Designing an antibody Fv against a PadR family regulator

The target is a PadR family transcriptional regulator from the Terrabacteria group, possibly just one domain of it. The site spans helices, strands and connecting loops, and mixes aromatic side chains with charges of both signs. All structures and binding outcomes here come from computation, and none has been measured.

Target sequence: MQAQMKRGLLDVCVLAALAHGDSYGYQIIKDVPQTLALSESTLYPILRRLSKQGALREYSKEHNGRLRKYYSLTDEGRQQLQSFAADADQIEDVLNYVREGARR

Starting Fv: VH: QVQLVQSGAEVKKPGSSVKVSCKASGYNIAEEHTHWVRQAPGQGLEWIGYIRLLFRKREYNQNFKDKATITADESTNTAYMELSSLRSEDTAFYFCARGPEAFDYWGQGTTVTVSS VL: DIQLTQSPSSLSASVGDRVTMSCKSSQSLLLIYEGENILAWYQQKPGKAPKLLIYWANVLESGVPSRFSGSGSGTDFTLTISSLQPEDIATYYCHQSYTPVTFGGGTKLEIK

Computed backbone of the complex, before any changes:
């Protein structure tokens, strides 16, 4: 998969992993589709970028004397996810067109 | 209080299938990772796979991709594991467990015996 | 796939002894950005499900006696029982949770 396309898909997949409630880095890695091969080194730059954009907020939560970073989806982040999802039928049509071309 | 209760022991013939259930109490099974682990008699622990129902995500150990099917039903708060084309080497204890990074709660285990 | 090698495979000790056992990983288990190792230790008695003792390599699970402790980072990990008790007869497994999940081969602990 081309790096630019993968990067755009990963951003929305990370937002989607937060759509059902707050999560943390390791759980986000487990929850994103395995075909995208999300790793820590890929995830944390995405989290930083999305936080800087205001799409998510980070906070710390104590667990047995240790702090773990959690992430929550902001209203801006939810709008970004919903905007991408609203184009899903158009994206699917483009993919079908490409697949038919490759069969020829 | 968190608890996982599995279905009872099964005796099966080679070539048949079995479906083991794992009913969760004290939490919503859709919101957690549910793993399946087997232990052949006198042997160690072997990971089969997991389900994360909220994201419609399943992962399998490559050795079990054609053997096991993991599902879950949120309305009954129950996870399932079906084993197909049973062979004698599938005789084992089968456990469900809650993750994602450490398995803090385990079911009591289900013995599956495959014999002629 | 990450292999976990436990040693010794079996161990015999007396009540009151300090007991240690090893788990070695073929790859680092350190989550560099989170700063935690995704390694857990379990106790299993015959006919029973495993019981979580230690997670993140060194954090004691609630309700587990304080004589149990875990140490190590990266690839080398140790479970310690500071003063062995009769009820500690069991097999001990280490576990890592990267996909695919793997377990060590176990250390069987017996009382002399």
């Amino acid at each position: 998969m081309q790096a630019q396309m993968k990067r755009g898909l990963l951003d929305v997949c990370v937002l989607a992993a937060l759509a059902h409630g707050d999560s943390y880095g390791y759980q986000i890695i487990k929850d994103v589709p395995q075909t995208l091969a999300l790793s820590e080194s890929t995830l944390y730059p995405i989290l930083r970028r999305l936080s800087k954009q205001g799409a998510l907020r980070e906070y710390s939560k104590e667990h047995n004397g240790r702090l773990r970073k959690y992430y929550s989806l902001t209203d801006e982040g939810r709008q970004q996810l919903q905007s991408f999802a609203a184009d899903a039928d158009q994206i699917e049509d483009v993919l079908n067109y490409v697949r038919e071309g490759a069969r020829r | 209080q968190v608890q996982l209760v599995q279905s009872g022991a099964e005796v099966k013939k080679p070539g048949s299938s079995v479906k083991v259930s794992c009913k969760a109490s004290g939490y919503n099974i859709a919101e957690e990772h549910t793993h399946w682990v087997r232990q052949a008699p006198g042997q160690g622990l072997e990971w089969i796979g997991y389900i994360r129902l909220l994201f419609r995500k399943r992962e399998y150990n490559q050795n079990f991709k054609d053997k096991a099917t993991i599902t879950a039903d949120e309305s009954t708060n129950t996870a399932y594991m079906e084993l197909s084309s049973l062979r004698s080497e599938d005789t084992a204890f089968y456990f469900c467990a809650r993750g994602p990074e450490a398995f803090d709660y385990w079911g009591q285990g289900t013995t599956v015996t495959v014999s002629s | 796939d990450i292999q976990l090698t436990q040693s010794p495979s079996s161990l015999s000790a007396s009540v009151g002894d300090r007991v240690t056992m090893s788990c070695k990983s073929s790859q680092s288990l350190l989550l560099i950005y989170e700063g935690e190792n995704i390694l857990a230790w379990y106790q299993q008695k015959p006919g029973k499900a495993p019981k979580l003792l230690i997670y993140w390599a060194n954090v004691l699970e609630s309700g587990v006696p304080s004589r149990f402790s875990g140490s190590g980072s990266g690839t080398d990990f140790t479970l310690t029982i500071s003063s062995l008790q009769p009820e500690d007869i069991a097999t001990y497994y280490c576990h890592q949770s990267y996909t695919p999940v793997t377990f060590g081969g176990g250390t069987k602990l017996e009382i002399k």

Numbering runs sequentially along each chain. Binder residues are marked heavy or light, and all others belong to the target. At the outset, the heavy chain meets the helix bearing Gln27, Lys30 and Asp31, the light chain reaches Glu40, Tyr44 and the stretch from His63 to Arg68, and both touch Tyr26. Each mutant is compared with the parent sequence, the best design so far, and its changes carry forward only if it comes out ahead.

1. Does the Fv bind better with light W56Y and S97P? Prediction: no, worse. In CDR-L2, light Tyr56 gains a hydrogen bond to Arg68 but gives up the tryptophan's contact with His63. In CDR-L3, light Pro97 keeps the backbone bonds to Tyr26 and Lys30 but cannot make serine's side-chain bond to Tyr26. Light Leu31 and Glu34 also lose interactions with Tyr26, so a looser hold on that residue may contribute.

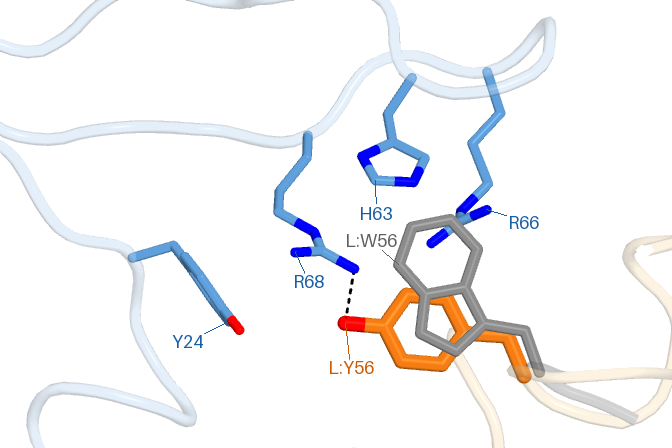
Light W56Y beside the target's Tyr24, His63, Arg66 and Arg68, with the old side chain gray, the new one orange and target residues blue. These views use one predicted model apiece and draw its polar contacts as dashes; a bond that most other predictions lack is treated as absent in the text.

2. Does the mutant with light L31H and E36Y, both in CDR-L1, bind more or less avidly? Prediction: about equally. Light His31 trades leucine's contact with Tyr26 for one with Tyr44 and a hydrogen bond to Glu40, while its neighbors lose their backbone bonds to Glu40. Light Tyr36 only grazes Arg66 and Arg68, giving up the salt bridge to Arg66. Gains and losses may cancel.

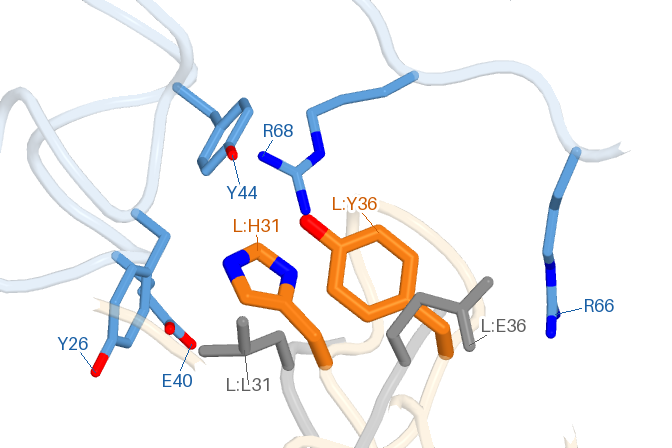
Light L31H and E36Y with the target's Tyr26, Glu40, Tyr44, Arg66 and Arg68.

3. Do heavy E101T and light Y33G improve affinity? Prediction: no, it drops sharply. In the parent sequence, heavy Glu101 of CDR-H3 hydrogen-bonds to Tyr24 and forms a salt bridge with Arg68, while light Tyr33 rests against Glu40, Ser41 and Tyr44. Threonine removes the charge and glycine the ring. The mutant has no reliable modelled placement, so its own contacts are unknown.

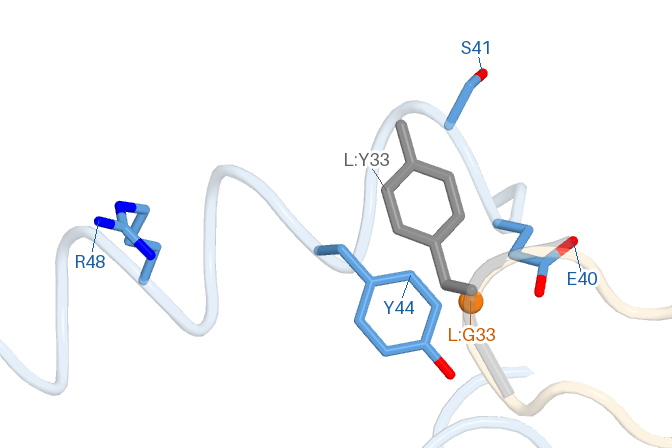
Light Y33G near the target's Glu40, Ser41, Tyr44 and Arg48.

4. Would we regret ordering heavy R52S with light I32P? Prediction: probably, as binding gets far worse. Heavy Arg52 in CDR-H2 pairs with Asp31, which short, neutral serine cannot do in the same way. Light Ile32 bonds to Glu40 through its backbone, and proline both stiffens the loop and removes an amide hydrogen. Either could explain why no convincing complex emerges.

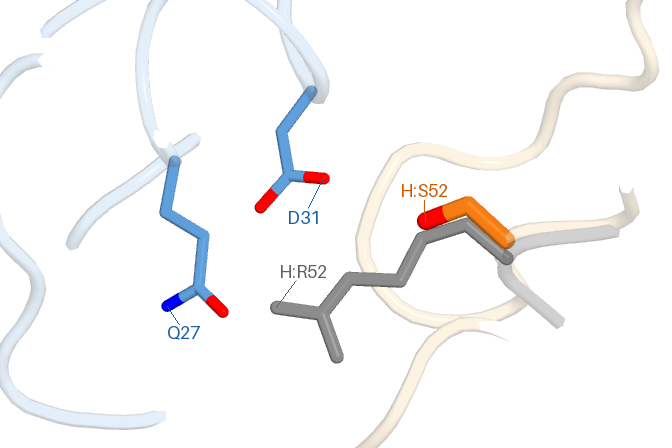
Heavy R52S, laid onto the parent's pose, with the target's Gln27 and Asp31.

5. Is the mutant with light L31V, Y33F and T99I an improvement? Prediction: no, a step backward. Light Phe33 reaches Gly25, Leu47 and Tyr71 as well as Glu40 and Tyr44. But the shorter light Val31 loses Tyr26, light Ile99 lacks the hydroxyl that bonds threonine to Lys30, and light Glu34 loses its bond to Tyr44. Broader nonpolar contact apparently fails to repay these losses.

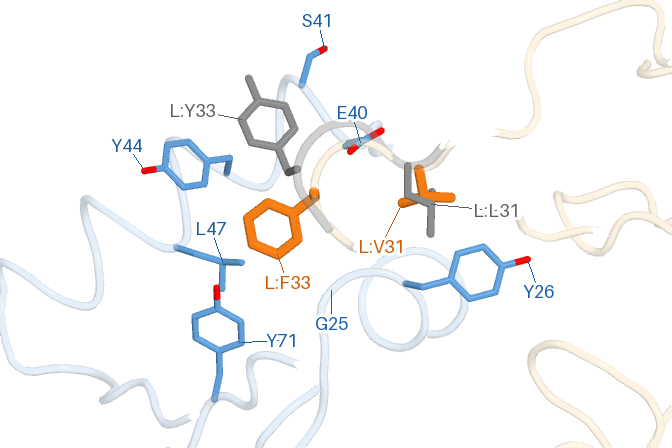
Light Y33F and L31V among the target's Gly25, Tyr26, Glu40, Tyr44, Leu47 and Tyr71.

6. What should we expect from heavy H33Y and F55V with light N58D? Prediction: enhanced binding. Heavy Tyr33 in CDR-H1 preserves histidine's contact with Gln27 and hydrogen bond to Asp31, and adds contact with Lys30. Light Asp58 turns a hydrogen bond with Arg66 into a salt bridge. The smaller heavy Val55 lets go of Ala17 and His20 but still touches Asp31. The credit cannot be divided, and all three changes enter the parent sequence.

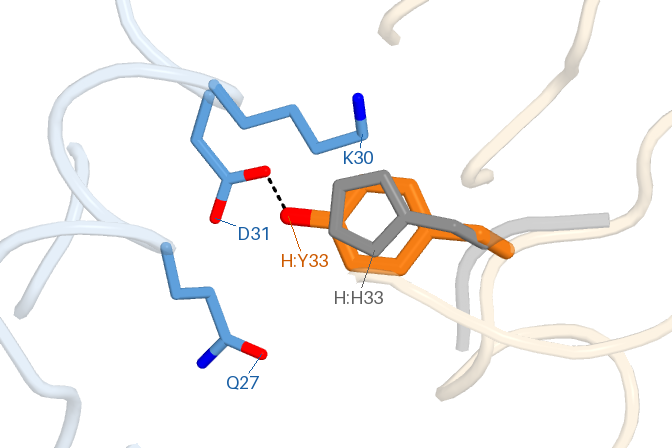
Heavy H33Y beside the target's Gln27, Lys30 and Asp31.

7. Does the Fv bind better with heavy R52Y plus light L30P and Y55F? Prediction: no, far worse. Tyrosine removes the positive charge facing Asp31, and phenylalanine removes the hydroxyl with which light Tyr55, a framework residue, can bond to Asn64. Light Leu30 only brushes Glu40, though proline might reshape its loop. Without a dependable model of the complex, these explanations remain inferences.

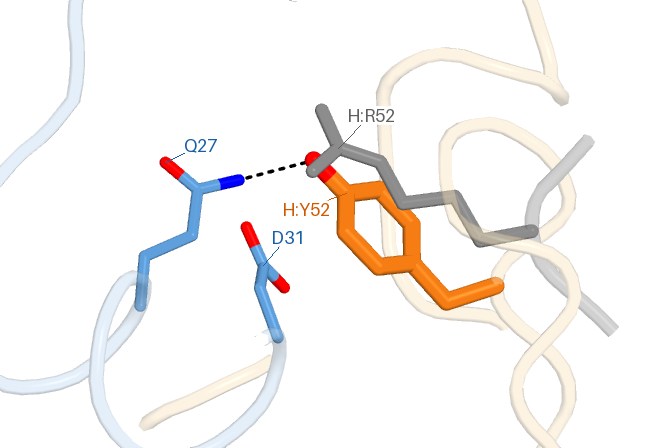
Heavy R52Y with the target's Gln27 and Asp31.

8. Does the mutant with heavy R52Q and light Y55H bind more or less avidly? Prediction: much less avidly. Glutamine is long and polar but cannot form arginine's salt bridge with Asp31. Histidine is shorter than the tyrosine that meets His63 and Asn64. The mutant cannot be placed with confidence, and the lost charge is again a suspect.

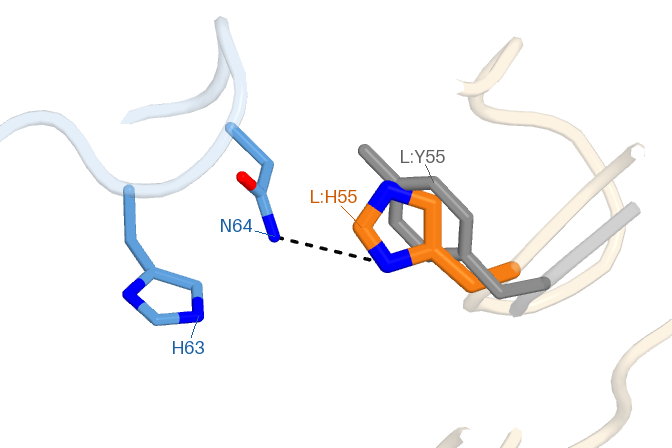
Light Y55H next to the target's His63 and Asn64.

9. Do heavy V55A and E101Q with light E34N improve affinity? Prediction: no, it falls steeply. In the parent sequence, light Glu34 in CDR-L1 bonds to Tyr44 and the backbone of Gly25 and Tyr26, and it shares Arg68 with heavy Glu101. The two amides leave that arginine without either acidic partner, while alanine trims the side chain touching Asp31. No trustworthy pose results, plausibly because neutral groups cannot replace those salt bridges.

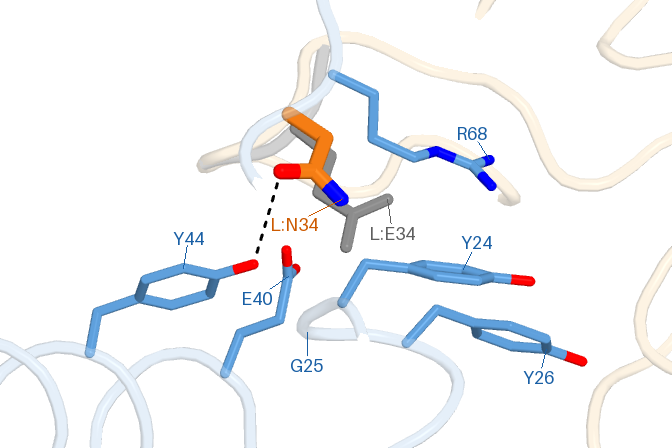
Light E34N among the target's Gly25, Tyr26, Glu40, Tyr44 and Arg68.

10. Would we regret ordering heavy Y33D and R52S with light E34R? Prediction: very likely, as binding is far weaker. Heavy Asp33 replaces a hydrogen-bond partner of Asp31 with a like charge, just as heavy Ser52 withdraws the opposite one. Light Arg34 puts a positive charge where glutamate pairs with Arg68. Repulsion at both places is plausible, though the model offers no firm arrangement to inspect.

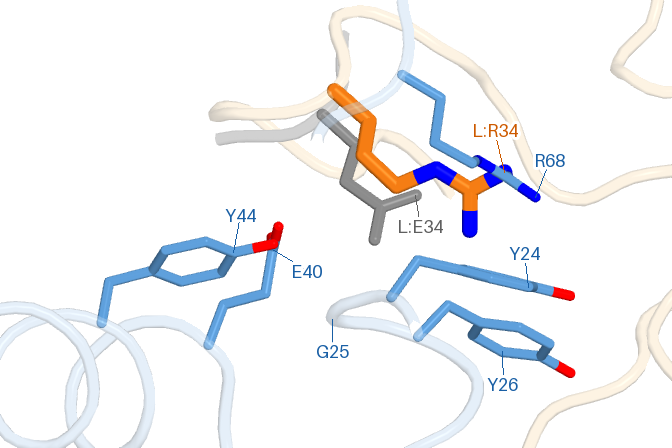
Light E34R, laid onto the parent's pose, with the target's Tyr26, Glu40, Tyr44 and Arg68.

11. Are light E34Y and S97R an improvement on the parent sequence? Prediction: no, a long step backward. Tyrosine substitutes a bulky neutral ring for the carboxylate paired with Arg68. Arginine replaces the small serine that bonds to Tyr26, bringing a positive charge near Lys30. The binding geometry is left uncertain, and either crowding or poorly matched charge could be responsible.

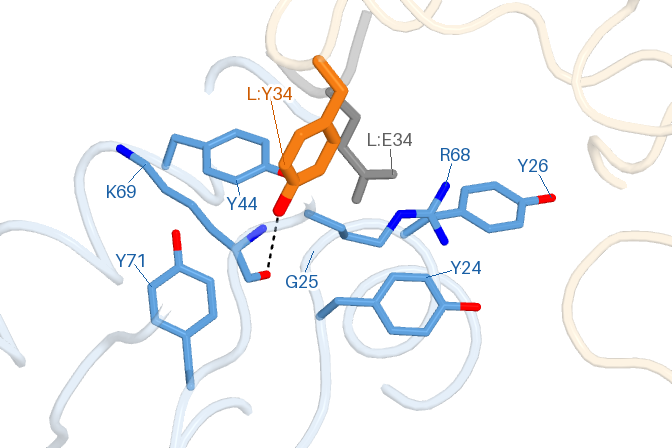
Light E34Y near the target's Tyr24, Tyr26, Tyr44, Arg68 and Tyr71.

12. What is the expected effect of heavy R52D and E101P with light Y33W? Prediction: greatly diminished binding. Heavy Asp52 would face Asp31 with the same charge, and heavy Pro101 cannot pair with Arg68. Light Trp33 enlarges the ring lying against Glu40 and Tyr44. With both salt bridges removed and no credible pose, we learn little about the tryptophan itself.

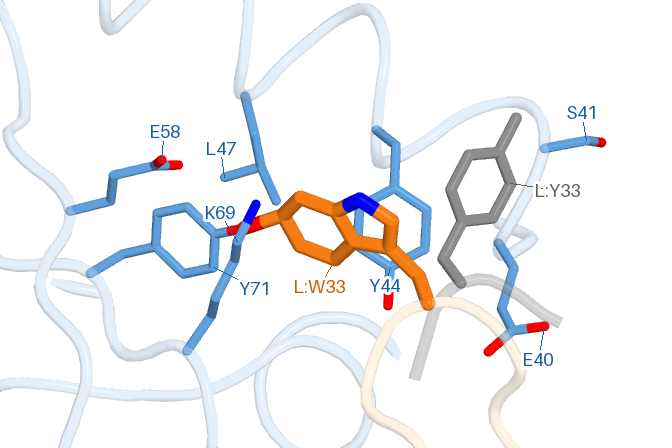
Light Y33W with the target's Glu40, Ser41, Tyr44, Leu47 and Tyr71.

13. Does the Fv bind better with heavy Y33W and E101N? Prediction: no, much worse. Heavy Trp33 still touches Gln27 but loses tyrosine's contact with Lys30 and hydrogen bond to Asp31. Heavy Asn101 retains Tyr26 but loses Tyr24 and the salt bridge to Arg68. Both positions keep some contact while shedding a polar interaction, which suggests that filling the space is not enough.

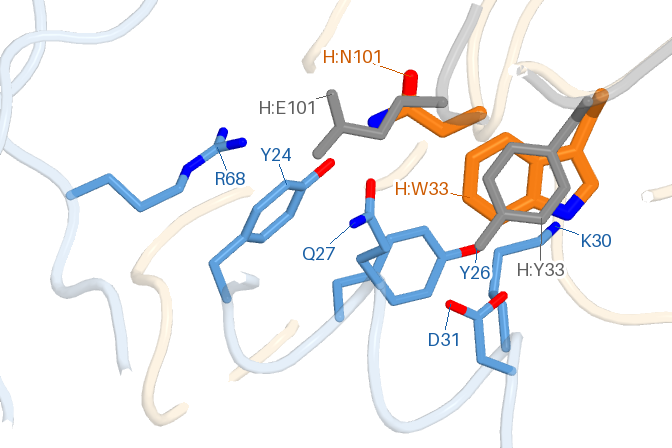
Heavy Y33W and E101N with the target's Tyr24, Tyr26, Gln27, Lys30, Asp31 and Arg68.

14. Does the mutant with heavy E32R and P100L bind more or less avidly? Prediction: more avidly. Heavy Pro100 in CDR-H3 only skims the target, whereas leucine settles against Tyr26, Gln27 and Lys30, although heavy Tyr33 loses its contacts with the last two. Heavy position 32 makes no lasting contact before or after. Leucine's fuller packing is the visible explanation, but an indirect effect of the arginine remains possible. Both changes join the parent sequence.

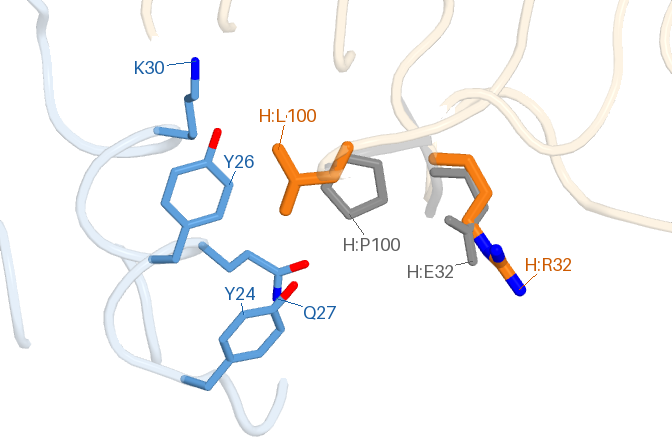
Heavy P100L and E32R with the target's Tyr24, Tyr26, Gln27 and Lys30.

15. Do heavy E101M and light S97R improve affinity? Prediction: no, it drops a long way. Methionine is similar to glutamate in length and still touches Tyr26, but it loses the hydrogen bond to Tyr24 and the salt bridge to Arg68. Light Arg97 keeps only the backbone bond to Tyr26 and brings its charge close to Lys30. Lost attraction and new repulsion probably add up.

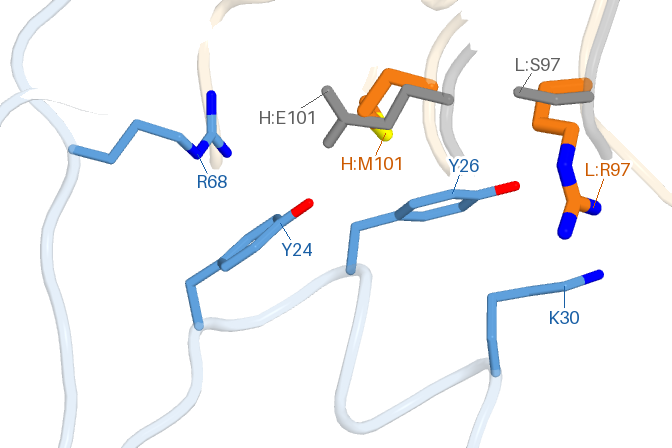
Heavy E101M and light S97R beside the target's Tyr24, Tyr26, Lys30 and Arg68.

16. Would we regret ordering heavy E101D with light E36I? Prediction: no, binding improves. Heavy Asp101 makes less packing contact than glutamate but keeps the bond to Tyr24 and the salt bridge to Arg68. Heavy Tyr33 regains Gln27 and Lys30, and heavy Leu100 reaches Tyr24. Light Ile36 trades a salt bridge with Arg66 for contact with Arg68. The shorter acid may let neighbors fit more closely, though neither change is tested alone. This mutant becomes the parent sequence.

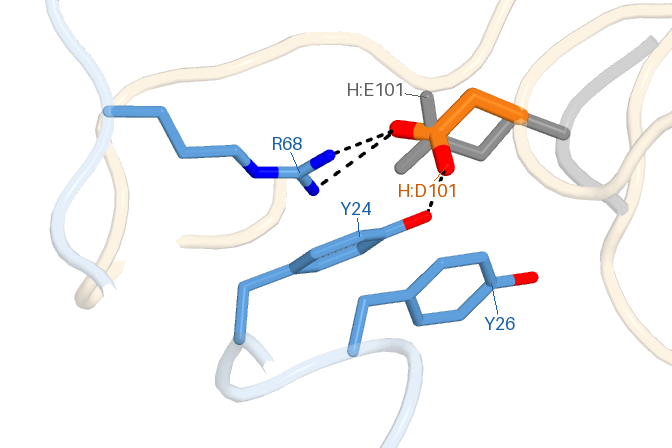
Heavy E101D with the target's Tyr24, Tyr26 and Arg68.

17. Is the mutant with light Y33K, E34F and D58K an improvement? Prediction: no, a major setback. A lysine at light 33 might suit Glu40, but it sacrifices the ring against Tyr44. Phenylalanine removes light Glu34's uncomfortable closeness to Glu40, but also its salt bridge to Arg68. Light Lys58 sets a like charge where aspartate pairs with Arg66. No pose is well supported, perhaps because both arginines lose a partner.

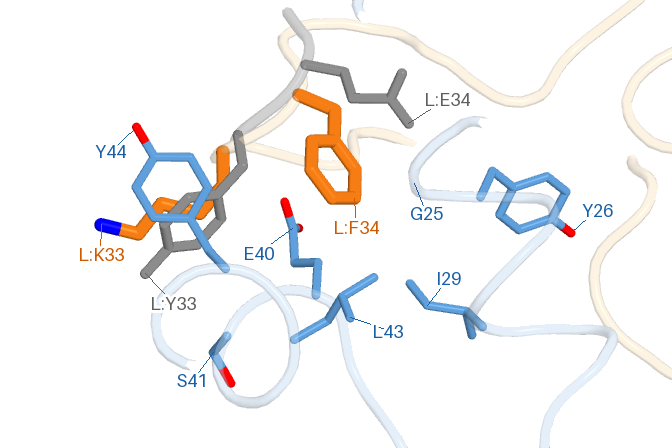
Light E34F and Y33K among the target's Gly25, Tyr26, Glu40, Ser41 and Tyr44.

18. What should we expect from heavy R52K with light L30Y? Prediction: essentially no effect on binding. Lysine preserves the salt bridge to Asp31, and light Tyr30 makes no steady contact where leucine hardly made any. Every uncharged or acidic replacement of heavy Arg52 accompanies a large predicted loss, so positive charge seems to matter more than arginine's shape. The parent sequence stays.

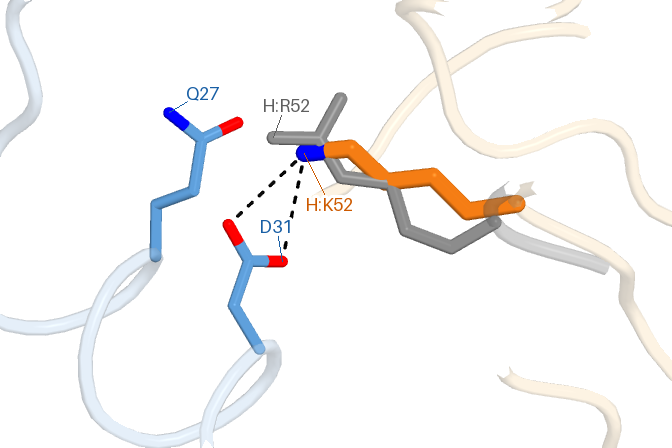
Heavy R52K with the target's Gln27 and Asp31.

The best design is mutant 16, which carries heavy E32R, H33Y, F55V, P100L and E101D with light E36I and N58D. It is predicted to bind far better than the starting Fv, and its interface is modelled with confidence.

Final Fv: VH: QVQLVQSGAEVKKPGSSVKVSCKASGYNIAERYTHWVRQAPGQGLEWIGYIRLLVRKREYNQNFKDKATITADESTNTAYMELSSLRSEDTAFYFCARGLDAFDYWGQGTTVTVSS VL: DIQLTQSPSSLSASVGDRVTMSCKSSQSLLLIYEGINILAWYQQKPGKAPKLLIYWADVLESGVPSRFSGSGSGTDFTLTISSLQPEDIATYYCHQSYTPVTFGGGTKLEIK

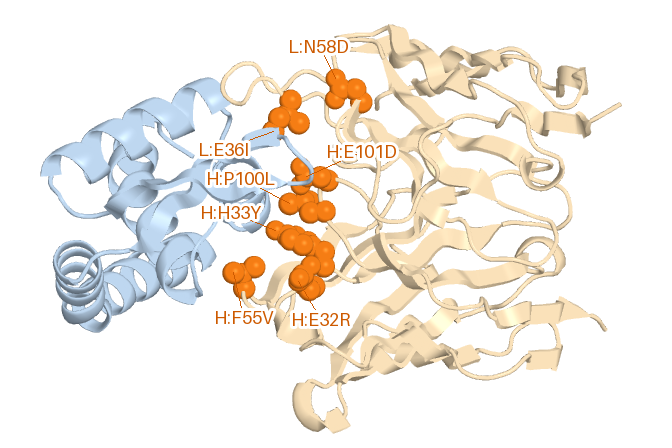
The whole final complex, with the target pale blue, the binder pale orange and the side chains that differ from the start as orange spheres.

So what does this target want from a binder? Above all, the predictions favor matched charges: arginine or lysine at heavy 52 for Asp31, and acids at heavy 101 and light 34 for Arg68. The best design uses aspartate at heavy 101, and another at light 58 for Arg66, while the acid at light 36 appears dispensable.

Around those charges, the predictions favor tyrosine at heavy 33 to bond with Asp31, leucine at heavy 100 against Tyr26, Gln27 and Lys30, and tyrosine at light 33 against Glu40 and Tyr44. They also favor keeping light Tyr55 and Trp56 along the stretch from His63 to Arg68, and the small hydroxyl side chains of light Ser97 and Thr99 for Tyr26 and Lys30. They disfavor neutralizing or reversing the charges that face Asp31 and Arg68, placing arginine beside Lys30, and trading hydrogen bonds for bulk. Because every mutant combines changes, each preference is an inference from the pattern across mutants.